Mutations in a minibinder against a bacterial response regulator

The surface covered by the binder lay on a bacterial response regulator transcription factor, possibly a single domain of the protein. It consisted mainly of a helix bearing both hydrophobic and polar side chains, together with neighbouring loops. The binder was a helical miniprotein of 78 residues. All structures and effects on binding described here were computed, and none was measured.

Target sequence: LLLPIAAKSALEAVVAGSQSRVVCVVDDDAAVRDSMRVLLESHGLRVREYASARAFLGDTLNENADCLLLDHHMPEMNGLELLEILRSRKVATAAIVITGRSDNTLRARAIRAGALACLDKPVDEDELFHSIDKAFSQAGH

Starting binder sequence: DEEEEEAEELRRLFRERAPKGGTPESFREIREKLKGRGKKNKEALLRLKDEVKESKVSSSVKQYFYFVLSYLLRALDQ

The two are predicted to dock like this:
């Protein structure tokens, strides 16, 4: 147990843990999900990945997230359906819906369902992190 | 010039690896190749983003490469 590379190491771990925000990514496209994870982690964020809406709903740890990134077009349960379930369960976590189609109707539905934003693919880094920062500031407890 | 050759290499990798969703390993390979390079590598990556925007690939493939390119552009700013 060479662990206590001194009290310094323990202090560093506490500081790092207290500063990290958690983002959940729900997207059935493994390549997009992986690229998003790498990008988010490069900004110091912790990421939990889910390949489907049902996988997300089945994980009890997802309720500690500071922000949800929900792909809309997923088989079986799309992103809006997932968001509606979360809101019906009183889960208030800030959610950003991401879609491959620009559609004022879909955008309006997402906001009415409680999404913070509805972004069109391809979402650029600046647009993504602007929305995520907004989510962090509005997510509260 | 060397920076233009690097941009052409990235375009080749994009074509070879894009259609079935590249892996995180391809991101790391490209990143390490460009890590520490100057502003001209940044310009090559920005041109590649424009190329992706004009391509006829699906929105999901475009998203994949936008995030790959954003990650690489961030690494060059380190």

The binder's fourth helix supplied most of the starting interface, assisted by the second and third. Each variant was made from the best design so far, the incumbent, and compared with it. Mutations always refer to the binder.

The first variant combined F27P, Q63Y and R74E. Phe27 had packed against the target's Ser35 and Val38, Gln63 had hydrogen-bonded to the backbone of its Val123, and Arg74 to its Ser42 and His43. The predicted grip on the target loosened greatly, and no reliable pose emerged. A proline within a helix, a bulkier residue at 63 or the charge reversal could each have been responsible.

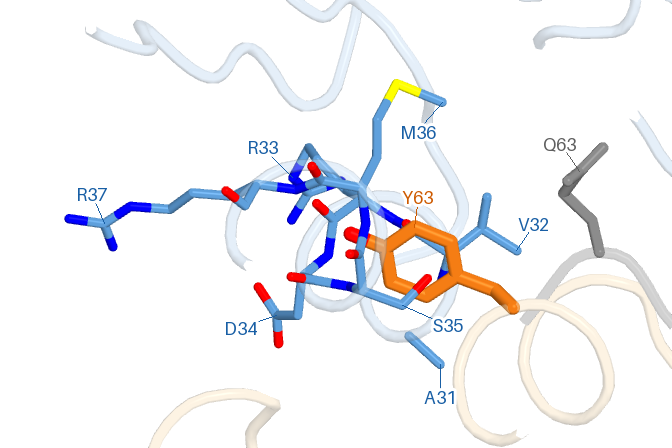
Q63Y overlaid on the earlier pose near target Val32, Ser35 and Met36, with the old side chain gray, the new one orange and target residues blue. The close-ups each come from a single predicted structure, whose polar contacts are dashed; only those that persist from model to model count as bonds in the text.

S60N replaced a fourth-helix serine that hydrogen-bonded to the target's Lys121. The result was likely a better binder than the incumbent, and it was carried forward. Asn60 kept that bond, added one to the target's Asp29 and packed against its Val32. The longer amide, both donor and acceptor, apparently bridged oppositely charged neighbours.

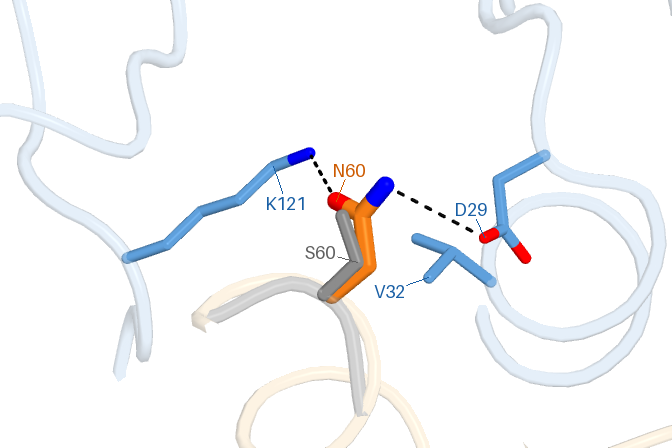
S60N with target Asp29, Val32 and Lys121.

S59A, V68N and S70L came next. Ser59 had rested on the target's Gly100 and Lys121, Ser70 on its Leu39 and Glu125, while Val68 had no steady partner. With these mutations the binder was predicted to bind better, and all were kept. Ala59 and Leu70 retained the same partners, and Asn68 grazed the target's Ser35. Both serine replacements favor helix formation, and leucine offers Leu39 more hydrophobic surface, but the individual contributions were not separated.

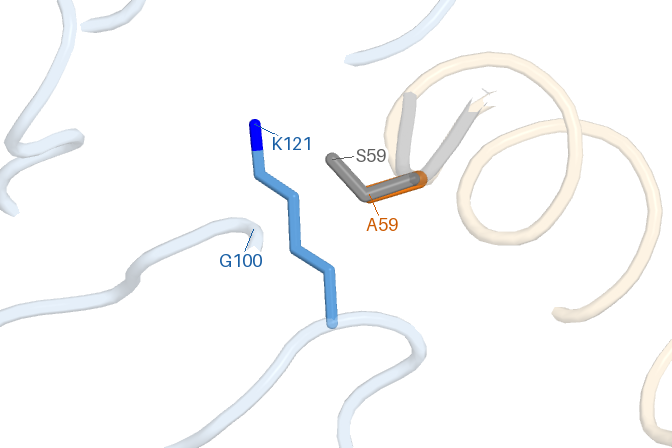
S59A with target Gly100 and Lys121.

N60D, L70F and Y71R altered the bridging asparagine, the leucine against the target's Leu39, and a tyrosine lying on its Val38 and Ser42. Binding was assessed as weaker in the prediction. Asp60 formed a salt bridge with the target's Lys121 but sat near its Asp29 and Asp71, so repulsion may have outweighed the gain. Phe70 and Arg71 both still packed against the target, and either might also have contributed.

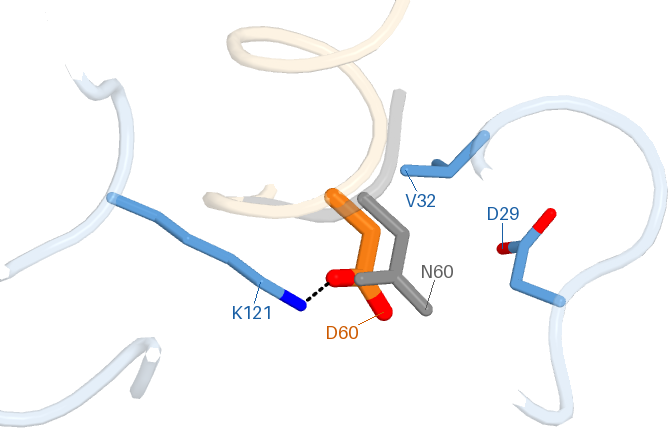
N60D with target Asp29, Val32 and Lys121.

R31Q, Y66K and F67K were tested together. Arg31 had formed a salt bridge with the target's Asp34, Tyr66 had covered its Pro122, and Phe67 had lain among its Ser35, Met36, Leu39, Val123 and Leu128. The modelled grip loosened sharply, leaving no dependable pose. Placing a charged lysine in that largely hydrophobic patch was a plausible cause, though not an isolated one.

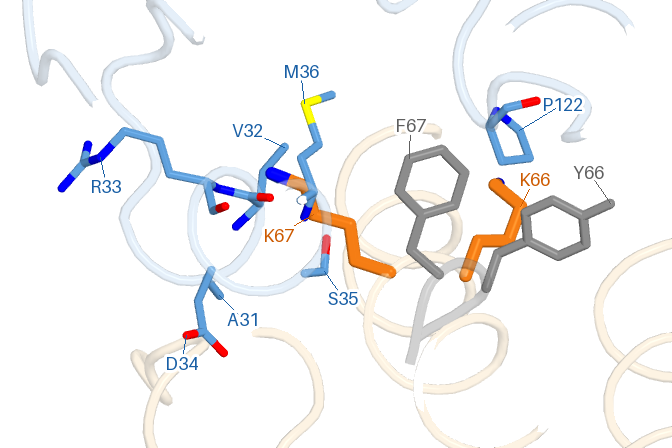
F67K and Y66K overlaid on the earlier pose near target Ser35, Met36 and Pro122.

R74L removed the arginine that hydrogen-bonded to the target's Ser42 and His43. This was likely a much poorer binder than the incumbent. Leu74 only brushed those residues and the target's Leu39. The polar end of the target helix appeared to need a long hydrogen-bond donor, for which a shorter hydrocarbon could not substitute.

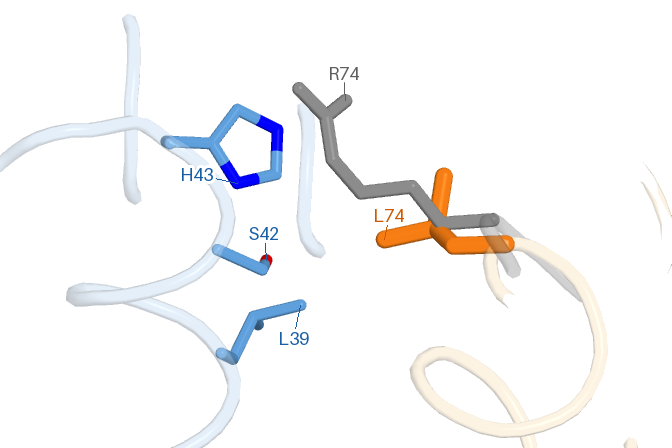
R74L with target Leu39, Ser42 and His43.

E5K reversed a charge in the first helix, where Glu5 had no steady target contact. The binder was expected to bind about equally well, and the incumbent stayed. Lys5 was likewise away from the interface, which probably explained the indifference.

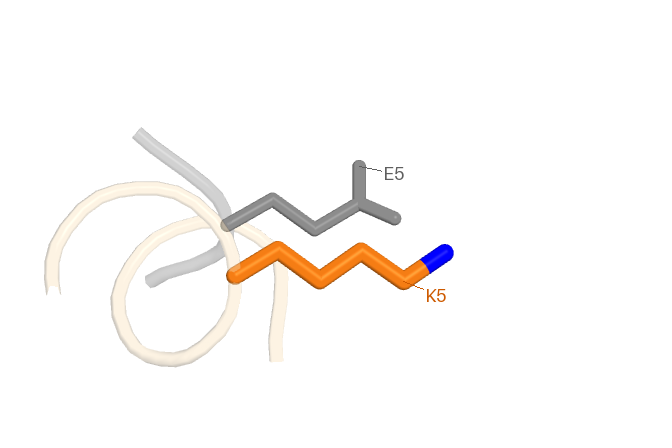
E5K, with no target residue near enough to be drawn.

G22Q changed a loop glycine that just reached the target's Ala31. Computed binding was stronger, and the variant became the incumbent. Gln22 made no steady contact, while the binder's Thr23 replaced Pro24 against Ala31, and its Arg28 no longer lay near the target's similarly charged Arg37. Any benefit was presumably indirect, perhaps through a less flexible loop.

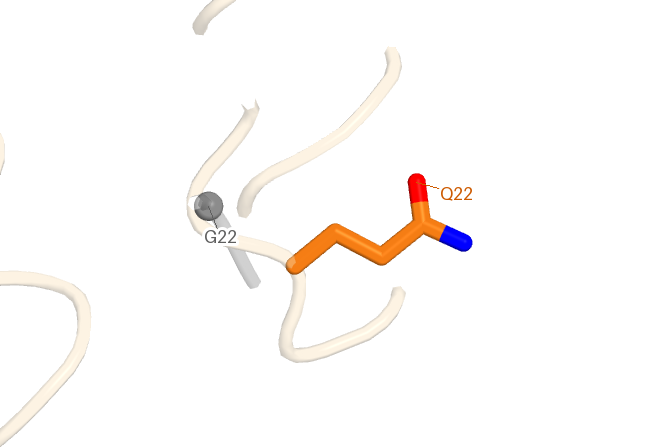
G22Q with the old binder overlaid on the new pose and no target residue near enough to be drawn.

F67P, Y71F and R74V changed the phenylalanine in the hydrophobic patch, the tyrosine on the target's Val38 and Ser42, and the arginine bonded to its Ser42 and His43. The predicted grip loosened drastically, with no trustworthy pose. Proline probably disturbed the main binding helix, and valine could not supply the arginine's hydrogen bonds. The effect of Y71F could not be separated.

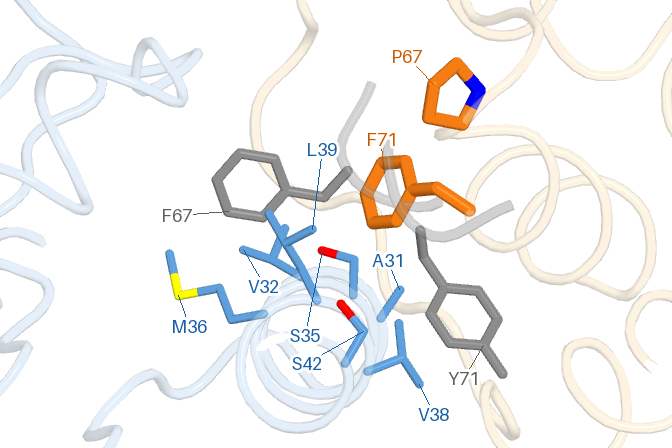
F67P and Y71F overlaid on the earlier pose near target Met36, Val38, Leu39 and Ser42.

Y64L replaced a fourth-helix tyrosine packed against the target's Ala31. The variant was likely a poorer binder and was set aside. Leu64 touched both Ala31 and Val32 of the target, but the binder's Asn60 lost its hydrogen bond to Asp29, and Thr23 left Ala31. In this background, the new packing seemed to come at the expense of neighbouring contacts.

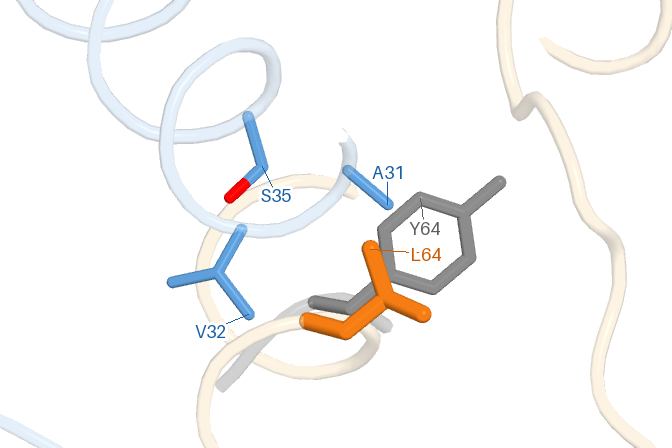
Y64L with target Ala31, Val32 and Ser35.

A18S altered a first-helix alanine with no steady target partner. With this mutation the binder was predicted to bind worse. Ser18 also stayed clear of the target, and small packing shifts elsewhere did not explain the result. Serine's lower helix propensity may have mattered.

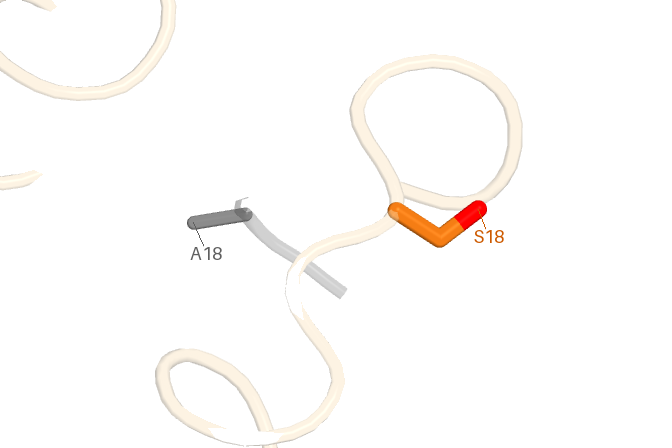
A18S with the old binder overlaid on the new pose and no target residue near enough to be drawn.

Q63R replaced the glutamine that packed on the target's Pro122 and hydrogen-bonded to its Val123 backbone. Modelled binding was far weaker, and the binder could not be placed with confidence. This central site probably had little room for a longer, charged side chain, particularly beside the target's Lys121.

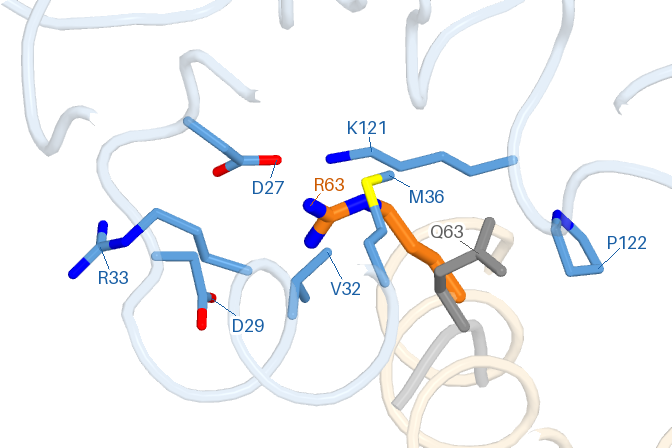
Q63R overlaid on the earlier pose near target Val32, Met36, Lys121 and Pro122.

G36E changed a second-helix glycine that made no steady contact with the target. The predicted grip tightened, and the mutation was retained. Glu36 did not engage the target either, but the binder's Pro24 now packed on the target's Ala30 and Asp34, and Tyr64 on its Val32. Replacing glycine may have steadied the helix carrying Pro24.

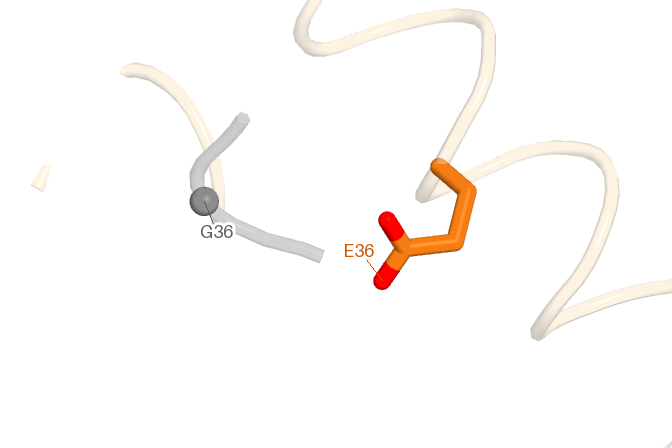
G36E with the old binder overlaid on the new pose and no target residue near enough to be drawn.

K35L changed the adjacent binder residue, which also lacked a steady target partner. It was likely on par with the incumbent and was not adopted. Leu35 remained outside the interface, where its added hydrophobicity apparently offered nothing.

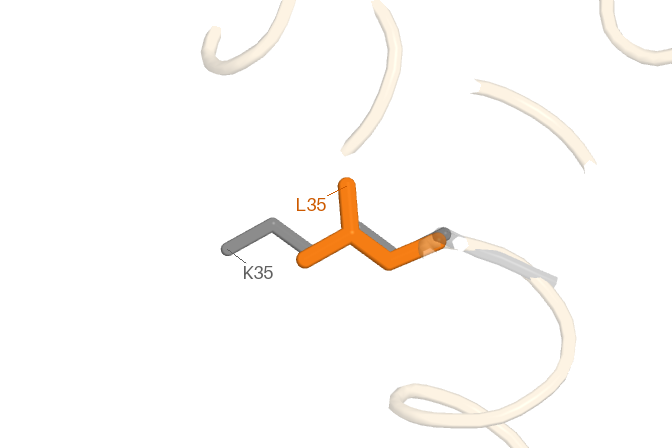
K35L, with no target residue near enough to be drawn.

R31Q, K53D and L70G were combined. Arg31 and the third helix's Lys53 had formed salt bridges with the target's Asp34 and Asp124 respectively, and Leu70 had packed on its Leu39 and Glu125. The binder was expected to bind far worse, and no credible pose was found. Lost charge pairing, an acid near Asp124 and a flexible glycine in the main helix were all possible causes.

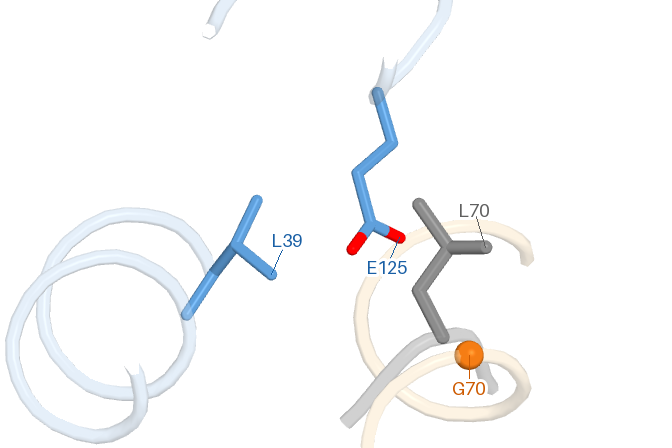
L70G with target Leu39 and Glu125.

P24L, A59L, F67L and L70F altered Pro24 on the target's Ala30 and Asp34, Ala59 on its Gly100 and Lys121, Phe67 in the hydrophobic patch and Leu70 on its Leu39. Computed binding was much weaker, without a convincing pose. Larger side chains at 24, 59 or 70 may have crowded the interface, but no single mutation could be blamed.

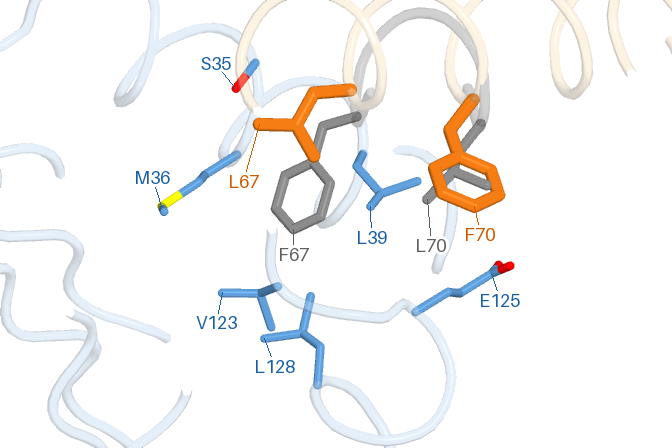
F67L and L70F overlaid on the earlier pose near target Met36, Leu39, Glu125 and Leu128.

K53R, A59K, K62I and L70Y followed. Lys53 had paired with the target's Asp124 and Lys62 had packed on its Pro122, while Ala59 and Leu70 lay against its Lys121 and Leu39 respectively. The modelled grip loosened severely, and the pose became uncertain. Positions 59 and 70 had again been enlarged, suggesting crowding, and Lys59 might also have been repelled by Lys121.

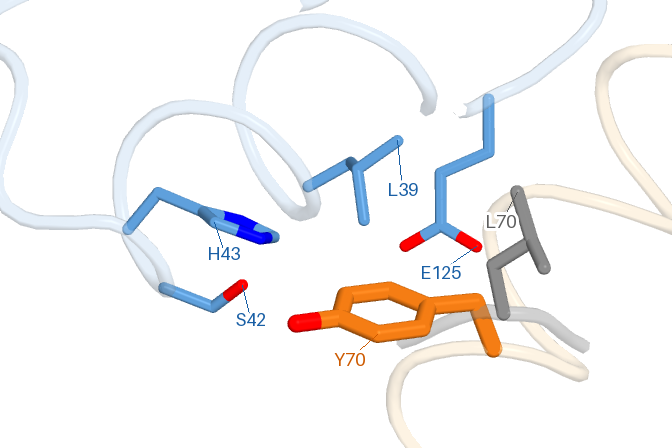
L70Y overlaid on the earlier pose near target Leu39, Ser42, His43 and Glu125.

Q22I, R31E, K53R and F67L changed the loop glutamine, now grazing the target's Ala31, the partners of its Asp34 and Asp124, and the phenylalanine in the patch. This was likely a far poorer binder. Ile22 and Glu31 made no steady contact, Arg53 bonded to the target's Pro122 backbone, and Leu67 reached only its Ser35 and Met36. The binder's Pro24 also lost its packing. Charge reversal near Asp34 may have dislodged the second helix, although this was not tested alone.

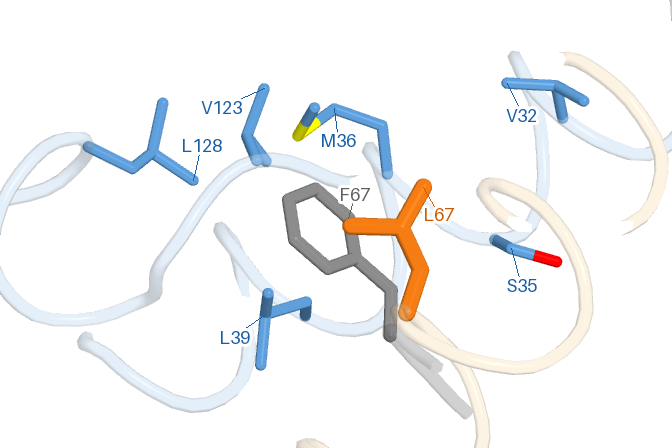
F67L with target Ser35, Met36, Leu39, Val123 and Leu128.

R15E, L48F, Y64L and F67L were made together. Arg15 and Leu48, in the first and third helices, had no steady target contacts; Tyr64 lay on the target's Ala31 and Val32, and Phe67 in the patch. The binder was predicted to bind better, and all the mutations were kept. Leu64 retained the tyrosine's partners, while Leu67 again reached only Ser35 and Met36. The binder's Asn68 hydrogen-bonded to the target's Ser35 and Tyr71 gained its Leu39, although Lys53 lost its salt bridge. Since Y64L alone had been unfavorable in an earlier background, the leucines may have let the helix settle differently together, or the distant mutations may have helped.

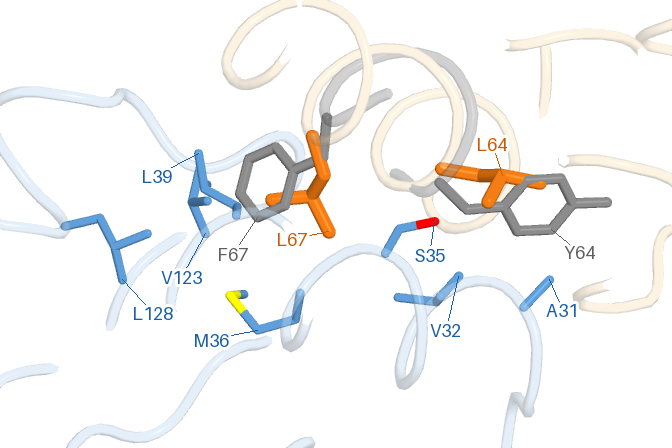
F67L and Y64L with target Ala31, Val32, Ser35 and Met36.

This variant was the best overall, with a confidently modelled interface and far stronger predicted binding than the starting design. It carried R15E, G22Q, G36E, L48F, S59A, S60N, Y64L, F67L, V68N and S70L.

Final binder sequence: DEEEEEAEELRRLFEERAPKGQTPESFREIREKLKERGKKNKEALLRFKDEVKESKVSANVKQLFYLNLLYLLRALDQ

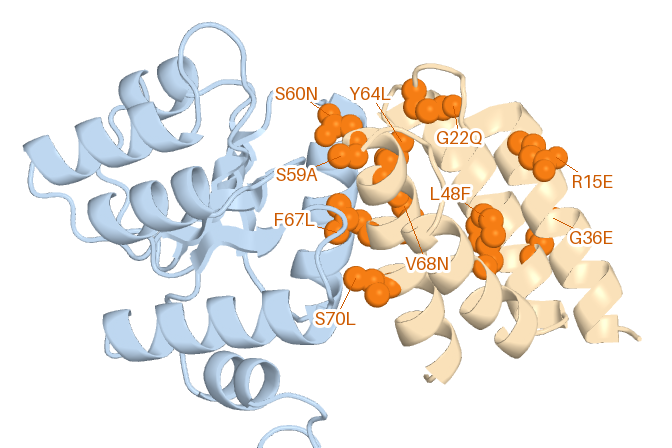
The whole final complex, with the target pale blue, the binder pale orange and side chains differing from the start shown as orange spheres.

Against this target, the predictions favored an intact fourth helix with hydrophobic packing secured by polar contacts. The clearest preferences, each supported by a single mutation, were for asparagine at binder position 60 between the target's Asp29 and Lys121, glutamine at 63 against its Val123 backbone, and arginine at 74 on its Ser42 and His43. Binder positions 64, 67, 70 and 71 covered the target helix from Ala31 to Ser42 with leucine or aromatic side chains, the best choice apparently depending on the neighbours. Evidence from combined mutations also favored a small residue at 59, leucine at 70, and arginine at 31 opposite the target's Asp34. Outside the interface, replacing the glycines at 22 and 36 improved predicted binding.

The predictions argued most directly against arginine at 63 and leucine at 74. Less certainly, they disfavored proline or glycine within the binding helix, a charge at 67, bulk at 59, aromatic rings at 70, and acidic side chains facing the target's aspartates.